A binder for this DUF4145 domain-containing protein from Bacillota faces a mixed chemical problem. The site is a largely helical surface where nonpolar side chains lie among charged and polar ones, so covering the former risks leaving the latter without partners.

Target sequence: MELSQFINVADLHSKTEIEKVKIIAFYNNFLSHESDFDLDEVFNLLQSIGHPISNRSRLKGYLAKSKDFKKSTTKGKYIIVPSVKQQLQNKYGKFLINEEEILSSSEVLDQNLFLGKRGFLDKLIRQINSCYSNNCFDACAVLMRRVFEIVLILAYENKGVENEIKVNGDYVMLERIVANAVQNATLHISRSRNEYDAIRDLGNFAAHKIHFNTRKSDIDNIKQTYRVCLEELYYIAGLLK

Starting binder sequence: GDDDWSDFSSSRYFRDLEEDLKIAFKSIERNFESYKKDFKAKNMSEEQIESREKAFKEMEKEFKELMKELREFRRN

Predicted starting complex, target first:
Amino acid sequence: MELSQFINVADLHSKTEIEKVKIIAFYNNFLSHESDFDLDEVFNLLQSIGHPISNRSRLKGYLAKSKDFKKSTTKGKYIIVPSVKQQLQNKYGKFLINEEEILSSSEVLDQNLFLGKRGFLDKLIRQINSCYSNNCFDACAVLMRRVFEIVLILAYENKGVENEIKVNGDYVMLERIVANAVQNATLHISRSRNEYDAIRDLGNFAAHKIHFNTRKSDIDNIKQTYRVCLEELYYIAGLLK
Amino acid sequence: GDDDWSDFSSSRYFRDLEEDLKIAFKSIERNFESYKKDFKAKNMSEEQIESREKAFKEMEKEFKELMKELREFRRN
């Protein structure tokens, strides 16, 4: 998973500066396969992604006194304490899966997993992959969002709680559905609000054709999140067993 | 299949789906028209052009079938 994708799924913007350092140091160690990290490299990474540390010297002071870090045997480097590293692994390790195992360069959705459940969904999924492979990324994004909403509604209906998201017999807007879904005790959704919000924002059109310009990278950055969220919803909807 | 539509009970939901399909197909048409303008400029082979035209026709056929199915179900 690329850094830009990781900061979204980790919800980095909601974290304290010391928590940001822990998360980015963990990410950097995963990529480098090293057990220690250079603090200035972490600060530079944070700055490059728009999360600059307000006072580096002050934060260095906090880090030096923190029970969460130790000095490395390599001069000038630090180690995340094993208990904290385990907590980070338990919370974020699932997002650091080998990209070759997660991403197919030729498709958005694995048709072997998702097809064969509902005829109209099968057609929409084929169109998502066809749009992606033919560089029709605006259409791809619109269809991805629509399939997500359909399957989310089917999950409510399969669990018998669809009335929670209806007003006068009509389903509410996707924003309100997402707000209910991520906290819904009957659905038991394991994915985060931020993941659902990112998917909700797919294909969001501002009304101007000249601003309707989805890039391949916009799809690629969210593919993993979309796949895992949709797969969970397929199980909740009873489409997978 | 026709049974797949029976689970949808809201007319607003079907209206929103139809609108999204129209938007998606309009985007596909513009992409293909832009791609056609590039055929000569990029010196593409006849096989490459034919493959892209076939892909567009298949996408168009699928969207027209989906729209037809959606409209037929809404009448029930």
């Amino acid at each position: 998973m690329e850094l830009s994708q990781f900061i979204n799924v980790a919800d980095l913007h909601s974290k304290t500066e010391i928590e940001k350092v822990k998360i980015i140091a963990f990410y950097n160690n995963f990529l480098s396969h090293e057990s220690d990290f250079d603090l200035d490299e972490v600060f530079n990474l944070l700055q490059s992604i728009g999360h600059p540390i307000s006072n580096r010297s002050r934060l260095k002071g906090y880090l030096a006194k923190s029970k969460d870090f130790k000095k490395s045997t390599t001069k000038g480097k630090y180690i995340i304490v094993p208990s904290v590293k385990q907590q980070l692994q338990n919370k974020y390790g699932k997002f650091l899966i080998n990209e070759e195992e997660i991403l197919s360069s030729s498709e958005v959705l694995d048709q072997n997993l998702f097809l064969g459940k509902r005829g109209f969904l099968d057609k929409l999924i084929r169109q998502i992959n066809s749009c992606y492979s033919n560089n029709c990324f605006d259409a791809c994004a619109v269809l991805m969002r629509r399939v997500f909403e359909i399957v989310l509604i089917l999950a409510y209906e399969n669990k018998g709680v669809e009335n929670e998201i209806k007003v006068n017999g009509d389903y509410v807007m996707l924003e309100r559905i997402v707000a209910n879904a991520v906290q819904n005790a009957t659905l038991h959704i394991s994915r985060s609000r931020n993941e659902y919000d990112a998917i909700r924002d797919l294909g969001n059109f501002a009304a101007h054709k000249i601003h309707f310009n989805t890039r391949k990278s916009d799809i690629d950055n969210i593919k993993q999140t979309y796949r895992v969220c949709l797969e969970e919803l397929y199980y909740i909807a009873g489409l997978l067993k | 299949g026709d049974d797949d539509w029976s689970d949808f009970s809201s007319s607003r939901y079907f209206r929103d789906l139809e609108e999204d399909l129209k938007i998606a197909f309009k985007s596909i048409e513009r992409n293909f028209e832009s791609y056609k303008k590039d055929f000569k400029a990029k010196n593409m082979s006849e096989e490459q052009i034919e493959s892209r035209e076939k892909a567009f026709k298949e996408m168009e056929k699928e969207f027209k079938e989906l729209m037809k199915e959606l409209r037929e179900f809404r009448r029930n």

The binder is a 76-residue miniprotein with a leading loop and two helices. All structures and binding changes described here are computed predictions, not experimental observations. Residues numbered 100 or higher belong to the target, and lower numbers refer to the binder. Each mutant is built on, and compared with, the current lead, which is initially the starting design.

## Mutant 1: Y13L+K40E

In the binder's first helix, Y13 lies against target I150 and I153, while K40 has no stable contact. Predicted affinity rises, and this mutant becomes the current lead. L13 retains both isoleucines and also meets E149, and binder D20 gains a salt bridge to R145. E40 makes no stable contact either. A compact aliphatic side chain may fit the isoleucines better than a phenol, but the two edits are not tested separately.

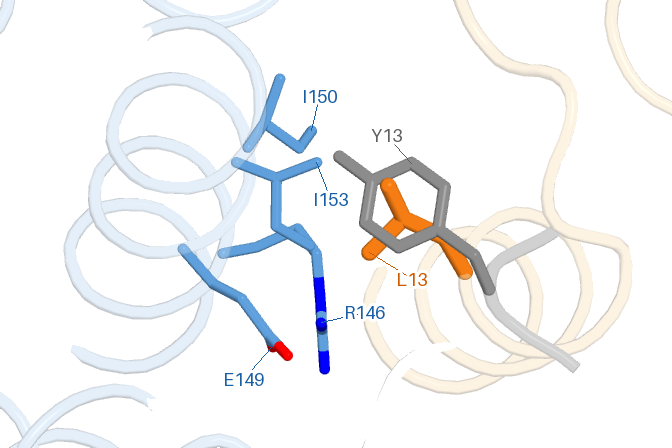
Y13L near R146, E149, I150 and I153, with the old side chain gray, the new one orange and target residues blue. Dashes in these pictures mark polar contacts in a single prediction; some don't hold up in repeat predictions, and the text doesn't count them.

## Mutant 2: F8R+N31H

F8, in the leading loop, contacts target F120 and I150. N31, in the first helix, touches C136 and hydrogen-bonds to the N135 backbone. The modelled interaction is essentially unchanged, and neither edit is kept. R8 finds no stable partner, while H31 bonds to the N134 backbone and rests against N135 and C136. Either the phenyl ring contributes little or the histidine offsets its loss.

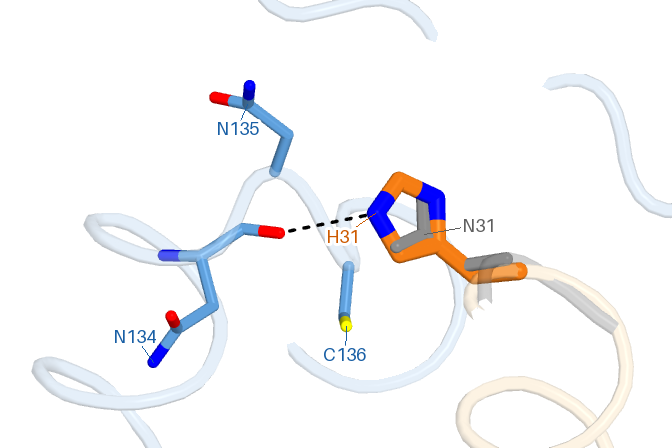
N31H beside target N134, N135 and C136.

## Mutant 3: S27H+R52H

S27 in the first helix touches target A139, and R52 in the second only grazes S133, N134 and N135. The calculation shows no clear preference, so the current lead stands. H27 adds contact with D138 and a hydrogen bond to the A206 backbone, while H52 disengages. Binder F32 and Y35 gain contacts, but the D20–R145 salt bridge and the N31 hydrogen bond disappear, so gains and losses may cancel.

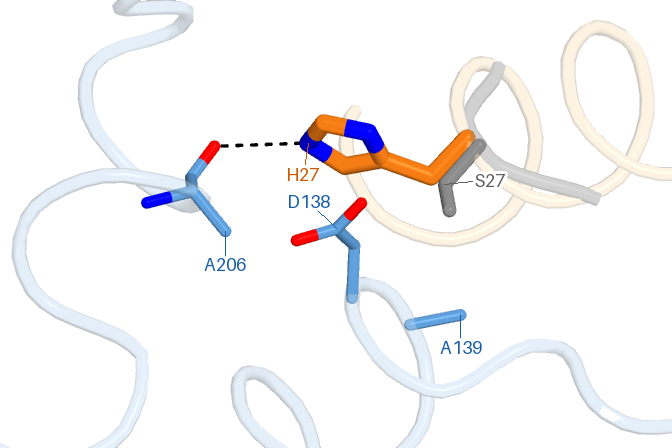
S27H with target D138, A139 and A206.

## Mutant 4: S11P

S11, at the start of the first helix, makes only glancing contact with target D170. Predicted affinity holds level, and the edit is dropped. P11 is equally peripheral, although binder F63 now meets L143. Proline is often tolerated in a helix's first turn, which may explain the indifference.

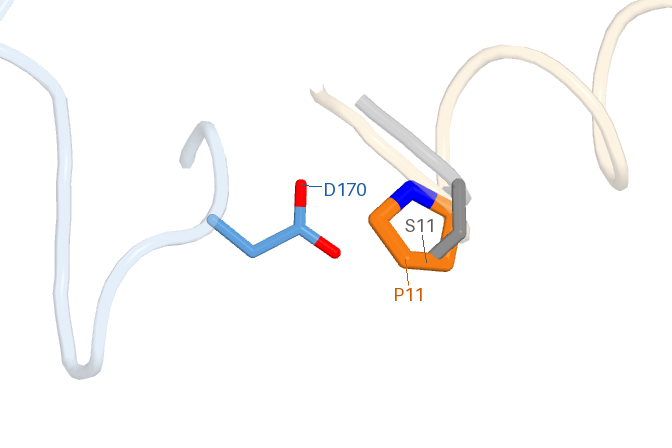
S11P next to target D170.

## Mutant 5: R52Y

This edit alters R52 alone, at the fringe of target S133, N134 and N135. The mutant is neither favored nor disfavored by the calculation and is set aside. Y52 merely brushes N135, so its ring apparently finds little surface to cover.

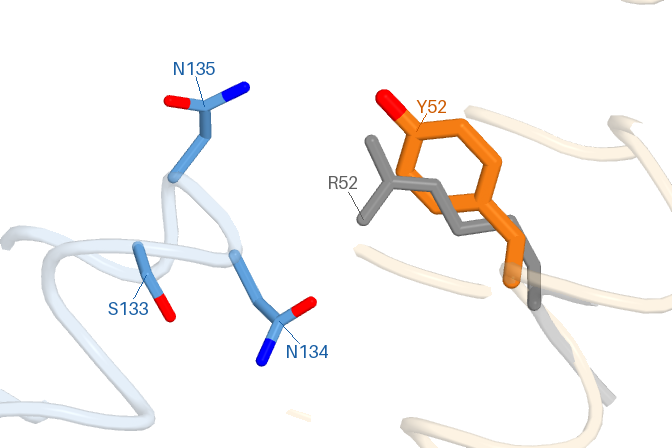
R52Y near target S133, N134 and N135.

## Mutant 6: R52K

Lysine preserves the positive charge of R52, which skirts the same polar target residues. The modelled interaction stays about as strong, and arginine is retained. K52 only just reaches N134. Together with the histidine and tyrosine results, this suggests that position 52 contributes little.

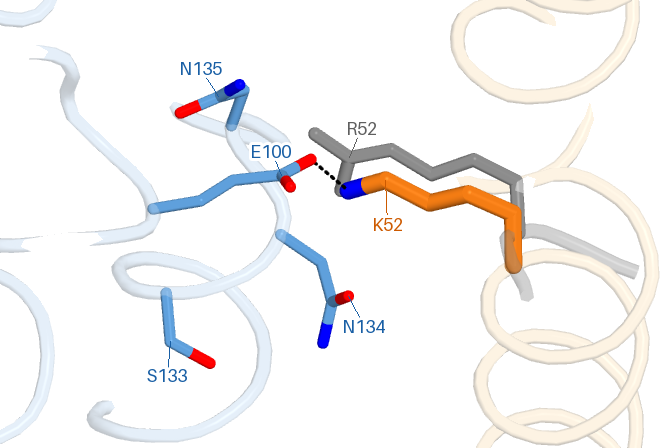
R52K with target E100, S133, N134 and N135.

## Mutant 7: Y35H

Y35, in the first helix, hydrogen-bonds to target N135. No appreciable change in predicted affinity follows, and the current lead remains. The shorter H35 has no stable contact, while binder M59 gains one with S130. The lost bond may be worth little because water can satisfy an exposed asparagine.

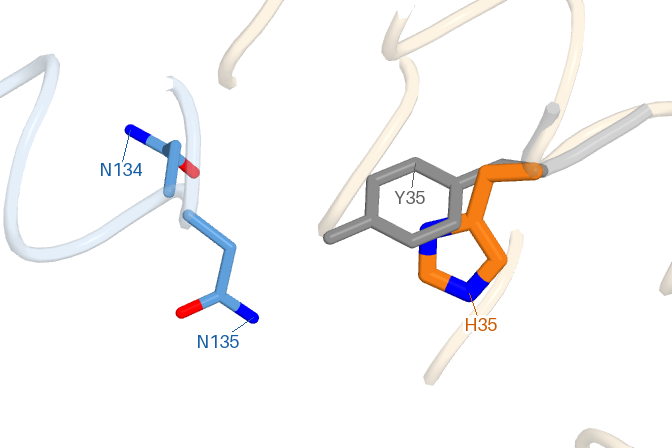
Y35H near target N134 and N135.

## Mutant 8: F8E+L17M

Loop residue F8 touches target F120 and I150, and L17 in the first helix contacts L124 and R146. The calculation rates the pair about even with the current lead, and it is not adopted. E8 disengages, while M17 contacts F120, R146 and I150. Binder W5 loses F120 and L13 loses I150, but F63, M17's neighbors L66 and E69 in the second helix gain contacts. The flexible methionine may cover surface that F8 vacates, redistributing the packing without improving it.

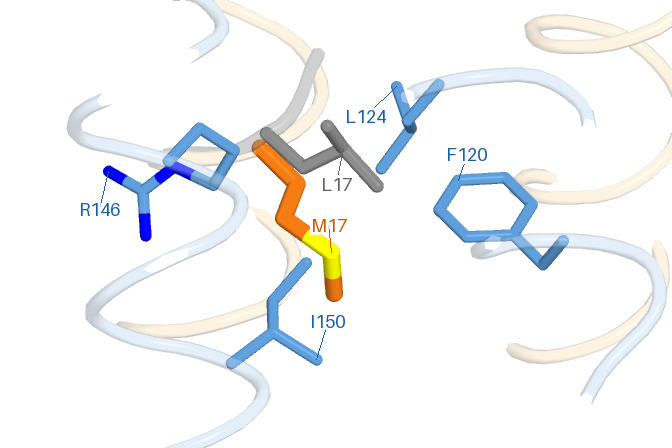
L17M among target F120, L124, R146 and I150.

## Mutant 9: N31V

N31 touches target C136 and donates a hydrogen bond to the N135 backbone. With valine here, the modelled interaction gets stronger, and N31V joins the current lead. V31 gives up the bond but keeps C136. Binder F32 now meets N134, Y35 bonds to the N134 backbone, and M59 reaches S130. A small nonpolar side chain plausibly suits the cysteine and lets neighboring residues settle closer. The larger, polar histidine brought no net gain, though it was paired with another edit.

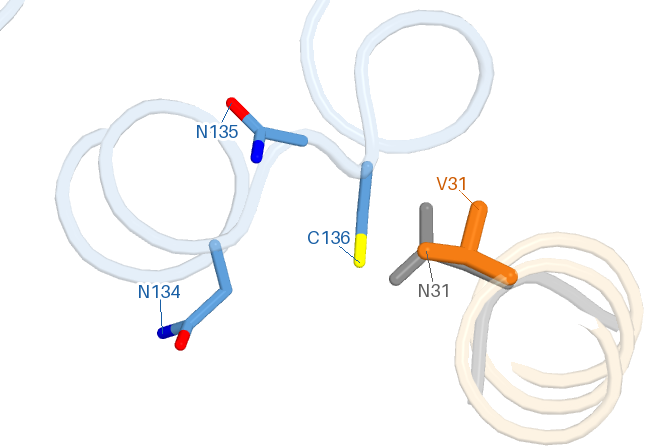
N31V beside target N134, N135 and C136, with the old binder superimposed on the new pose.

## Mutant 10: D2E+L66M

D2 in the leading loop has no stable contact, and L66 in the second helix lies against target K123. This combination is favored by the calculation and becomes the current lead. E2 remains unengaged, whereas M66 spans F120, K123 and L124. Methionine's longer, unbranched chain probably reaches nonpolar surface that leucine misses, although no mutant separates it from D2E.

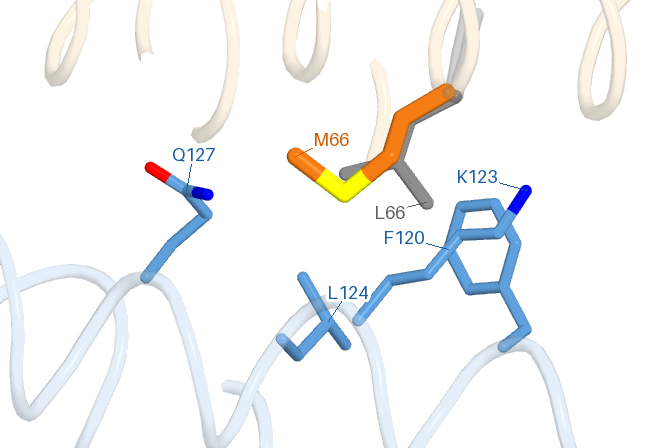
L66M with target F120, K123, L124 and Q127.

## Mutant 11: S11P

S11 still only skims target D170, and proline is now tried on the updated lead. Predicted affinity again stays put, so serine remains. P11 is just as marginal. Binder D7 gains a salt bridge to R118 and contact with L154 but approaches the like-charged E157, and L17 loses L124. These shifts appear to balance.

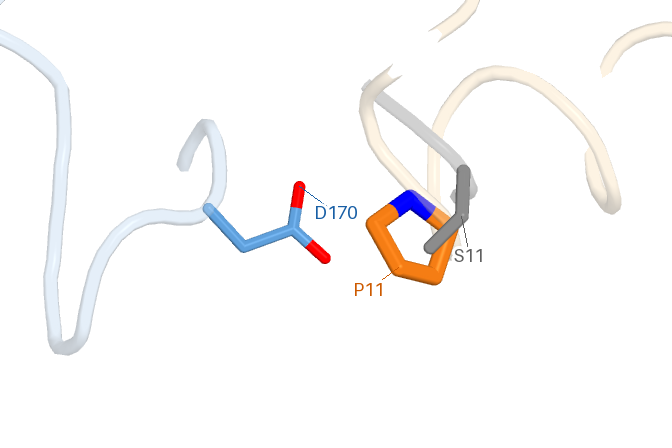
S11P alongside target D170.

## Mutant 12: R12L+F63I

R12, early in the first helix, forms a salt bridge with target E149, hydrogen-bonds to the backbone of Y171 and V172, and lies against M173, although the like-charged R146 is close. F63 in the second helix touches Q127. The modelled interaction gets weaker, and both edits are discarded. L12 contacts only Y171, while I63 keeps Q127. Binder I28 also loses A139, and F32 loses N134 and C136. Removal of the arginine's polar network is the likeliest cause, since leucine can replace none of those bonds, but F63I may contribute.

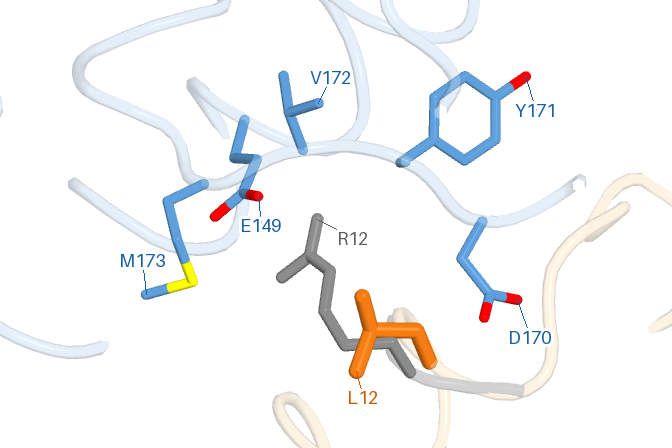
R12L near target E149, D170, Y171, V172 and M173.

## Mutant 13: F8I+E47A

In the current lead, F8 rests on target I153, and E47 in the second helix has no stable contact. The calculation scarcely distinguishes this mutant from the lead, which is retained. I8 shifts to L154, and A47 remains unengaged. Binder S11 gains a hydrogen bond to D170, and I23 meets A207. Position 8 seems permissive, as mutants carrying arginine, glutamate or isoleucine there all fare about as well as their parents.

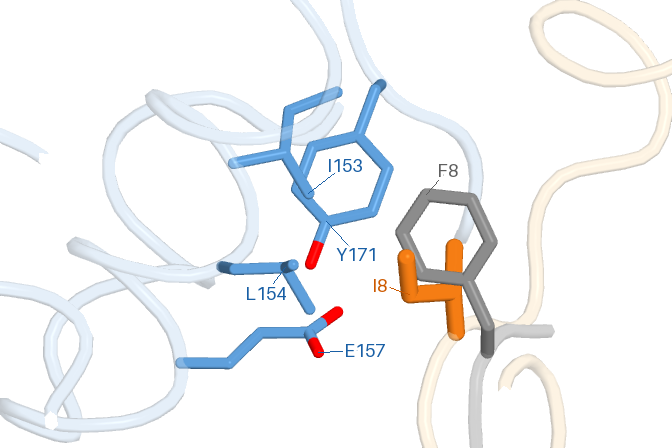
F8I with target I153, L154, E157 and Y171.

## Mutant 14: R74I

R74, near the end of the second helix, has no lasting contact with the target. Predicted affinity is effectively the same, and the edit is not carried forward. I74 is likewise out of reach, which probably explains the result. New D7–R118 and S11–D170 interactions appear far from the edit without evident benefit.

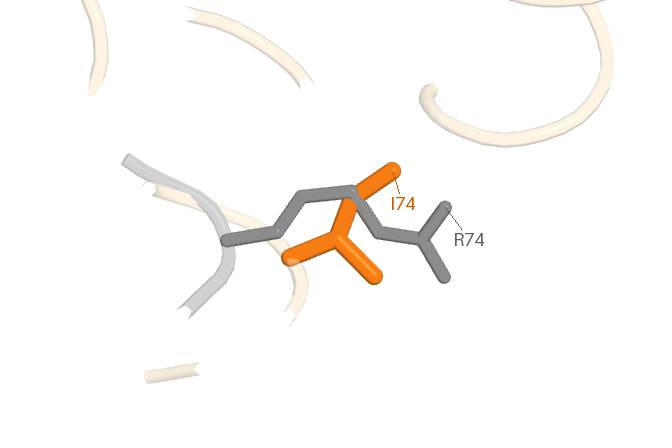
R74I, with no target residue close enough to be drawn.

## Mutant 15: D20N+I28F

Both positions lie in the first helix. D20 touches target V142 and forms salt bridges with R145 and R146, while I28 fits against C131, C136 and A139. Predicted affinity falls, leaving the current lead in place. N20 keeps V142 but has only a hydrogen bond to R146 in place of the salt bridges, a loss that a new D16–R146 salt bridge does not appear to make up. F28 keeps the cysteines but loses A139, and binder A24 and F32 also lose contacts. Lost charge pairing and an oversized ring are both plausible causes, and they cannot be separated here.

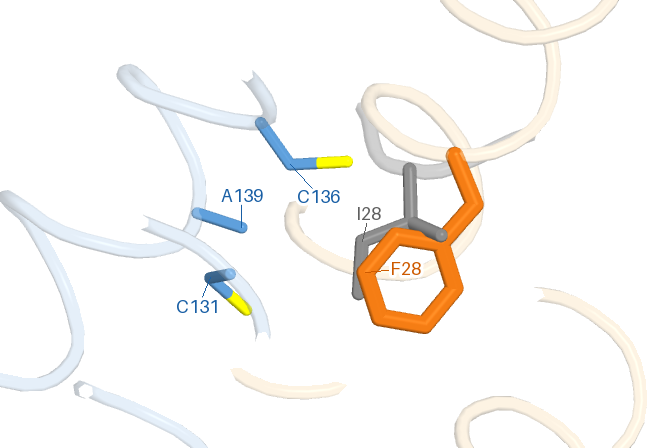
I28F against target C131, C136 and A139.

## What the predictions favor

The best design overall is mutant 10, which carries D2E+Y13L+N31V+K40E+L66M. Its modelled interface is confident, and the calculation favors it over the starting design by a large margin.

Final binder sequence: GEDDWSDFSSSRLFRDLEEDLKIAFKSIERVFESYKKDFEAKNMSEEQIESREKAFKEMEKEFKEMMKELREFRRN

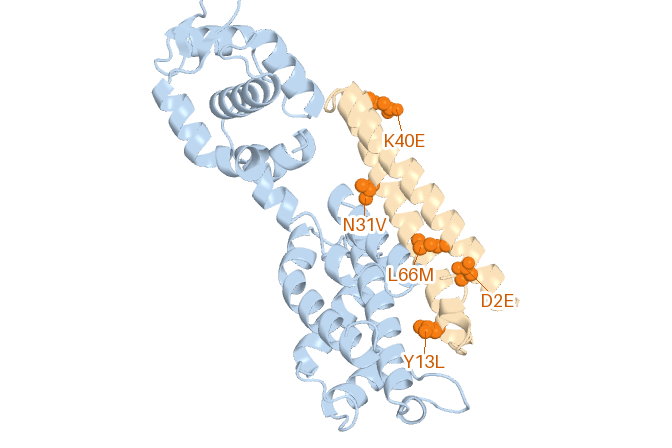
The final complex, with the target pale blue, the binder pale orange and side chains that differ from the start shown as orange spheres.

The predictions favor nonpolar side chains of modest bulk along the target's helices. Binder L13 covers I153, A24 meets A139 and L143, I28 and V31 gather around C136, and the flexible M66 joins L17 over F120 and L124. W5 in the leading loop adds an aromatic contact with F120 and I150. Of these choices, only valine at position 31 is supported by an isolated edit.

Between the nonpolar patches, the model favors complementary charges: arginine at binder position 12 for target E149 and the Y171–V172 backbone, and aspartate at position 20 for R145 and R146. Positions 8, 11, 35, 52 and 74 tolerate the replacements tried. The changes to avoid, on the evidence of paired edits, are removing the charge at 12 or 20, placing a bulky ring at 28 and possibly replacing the phenylalanine at 63.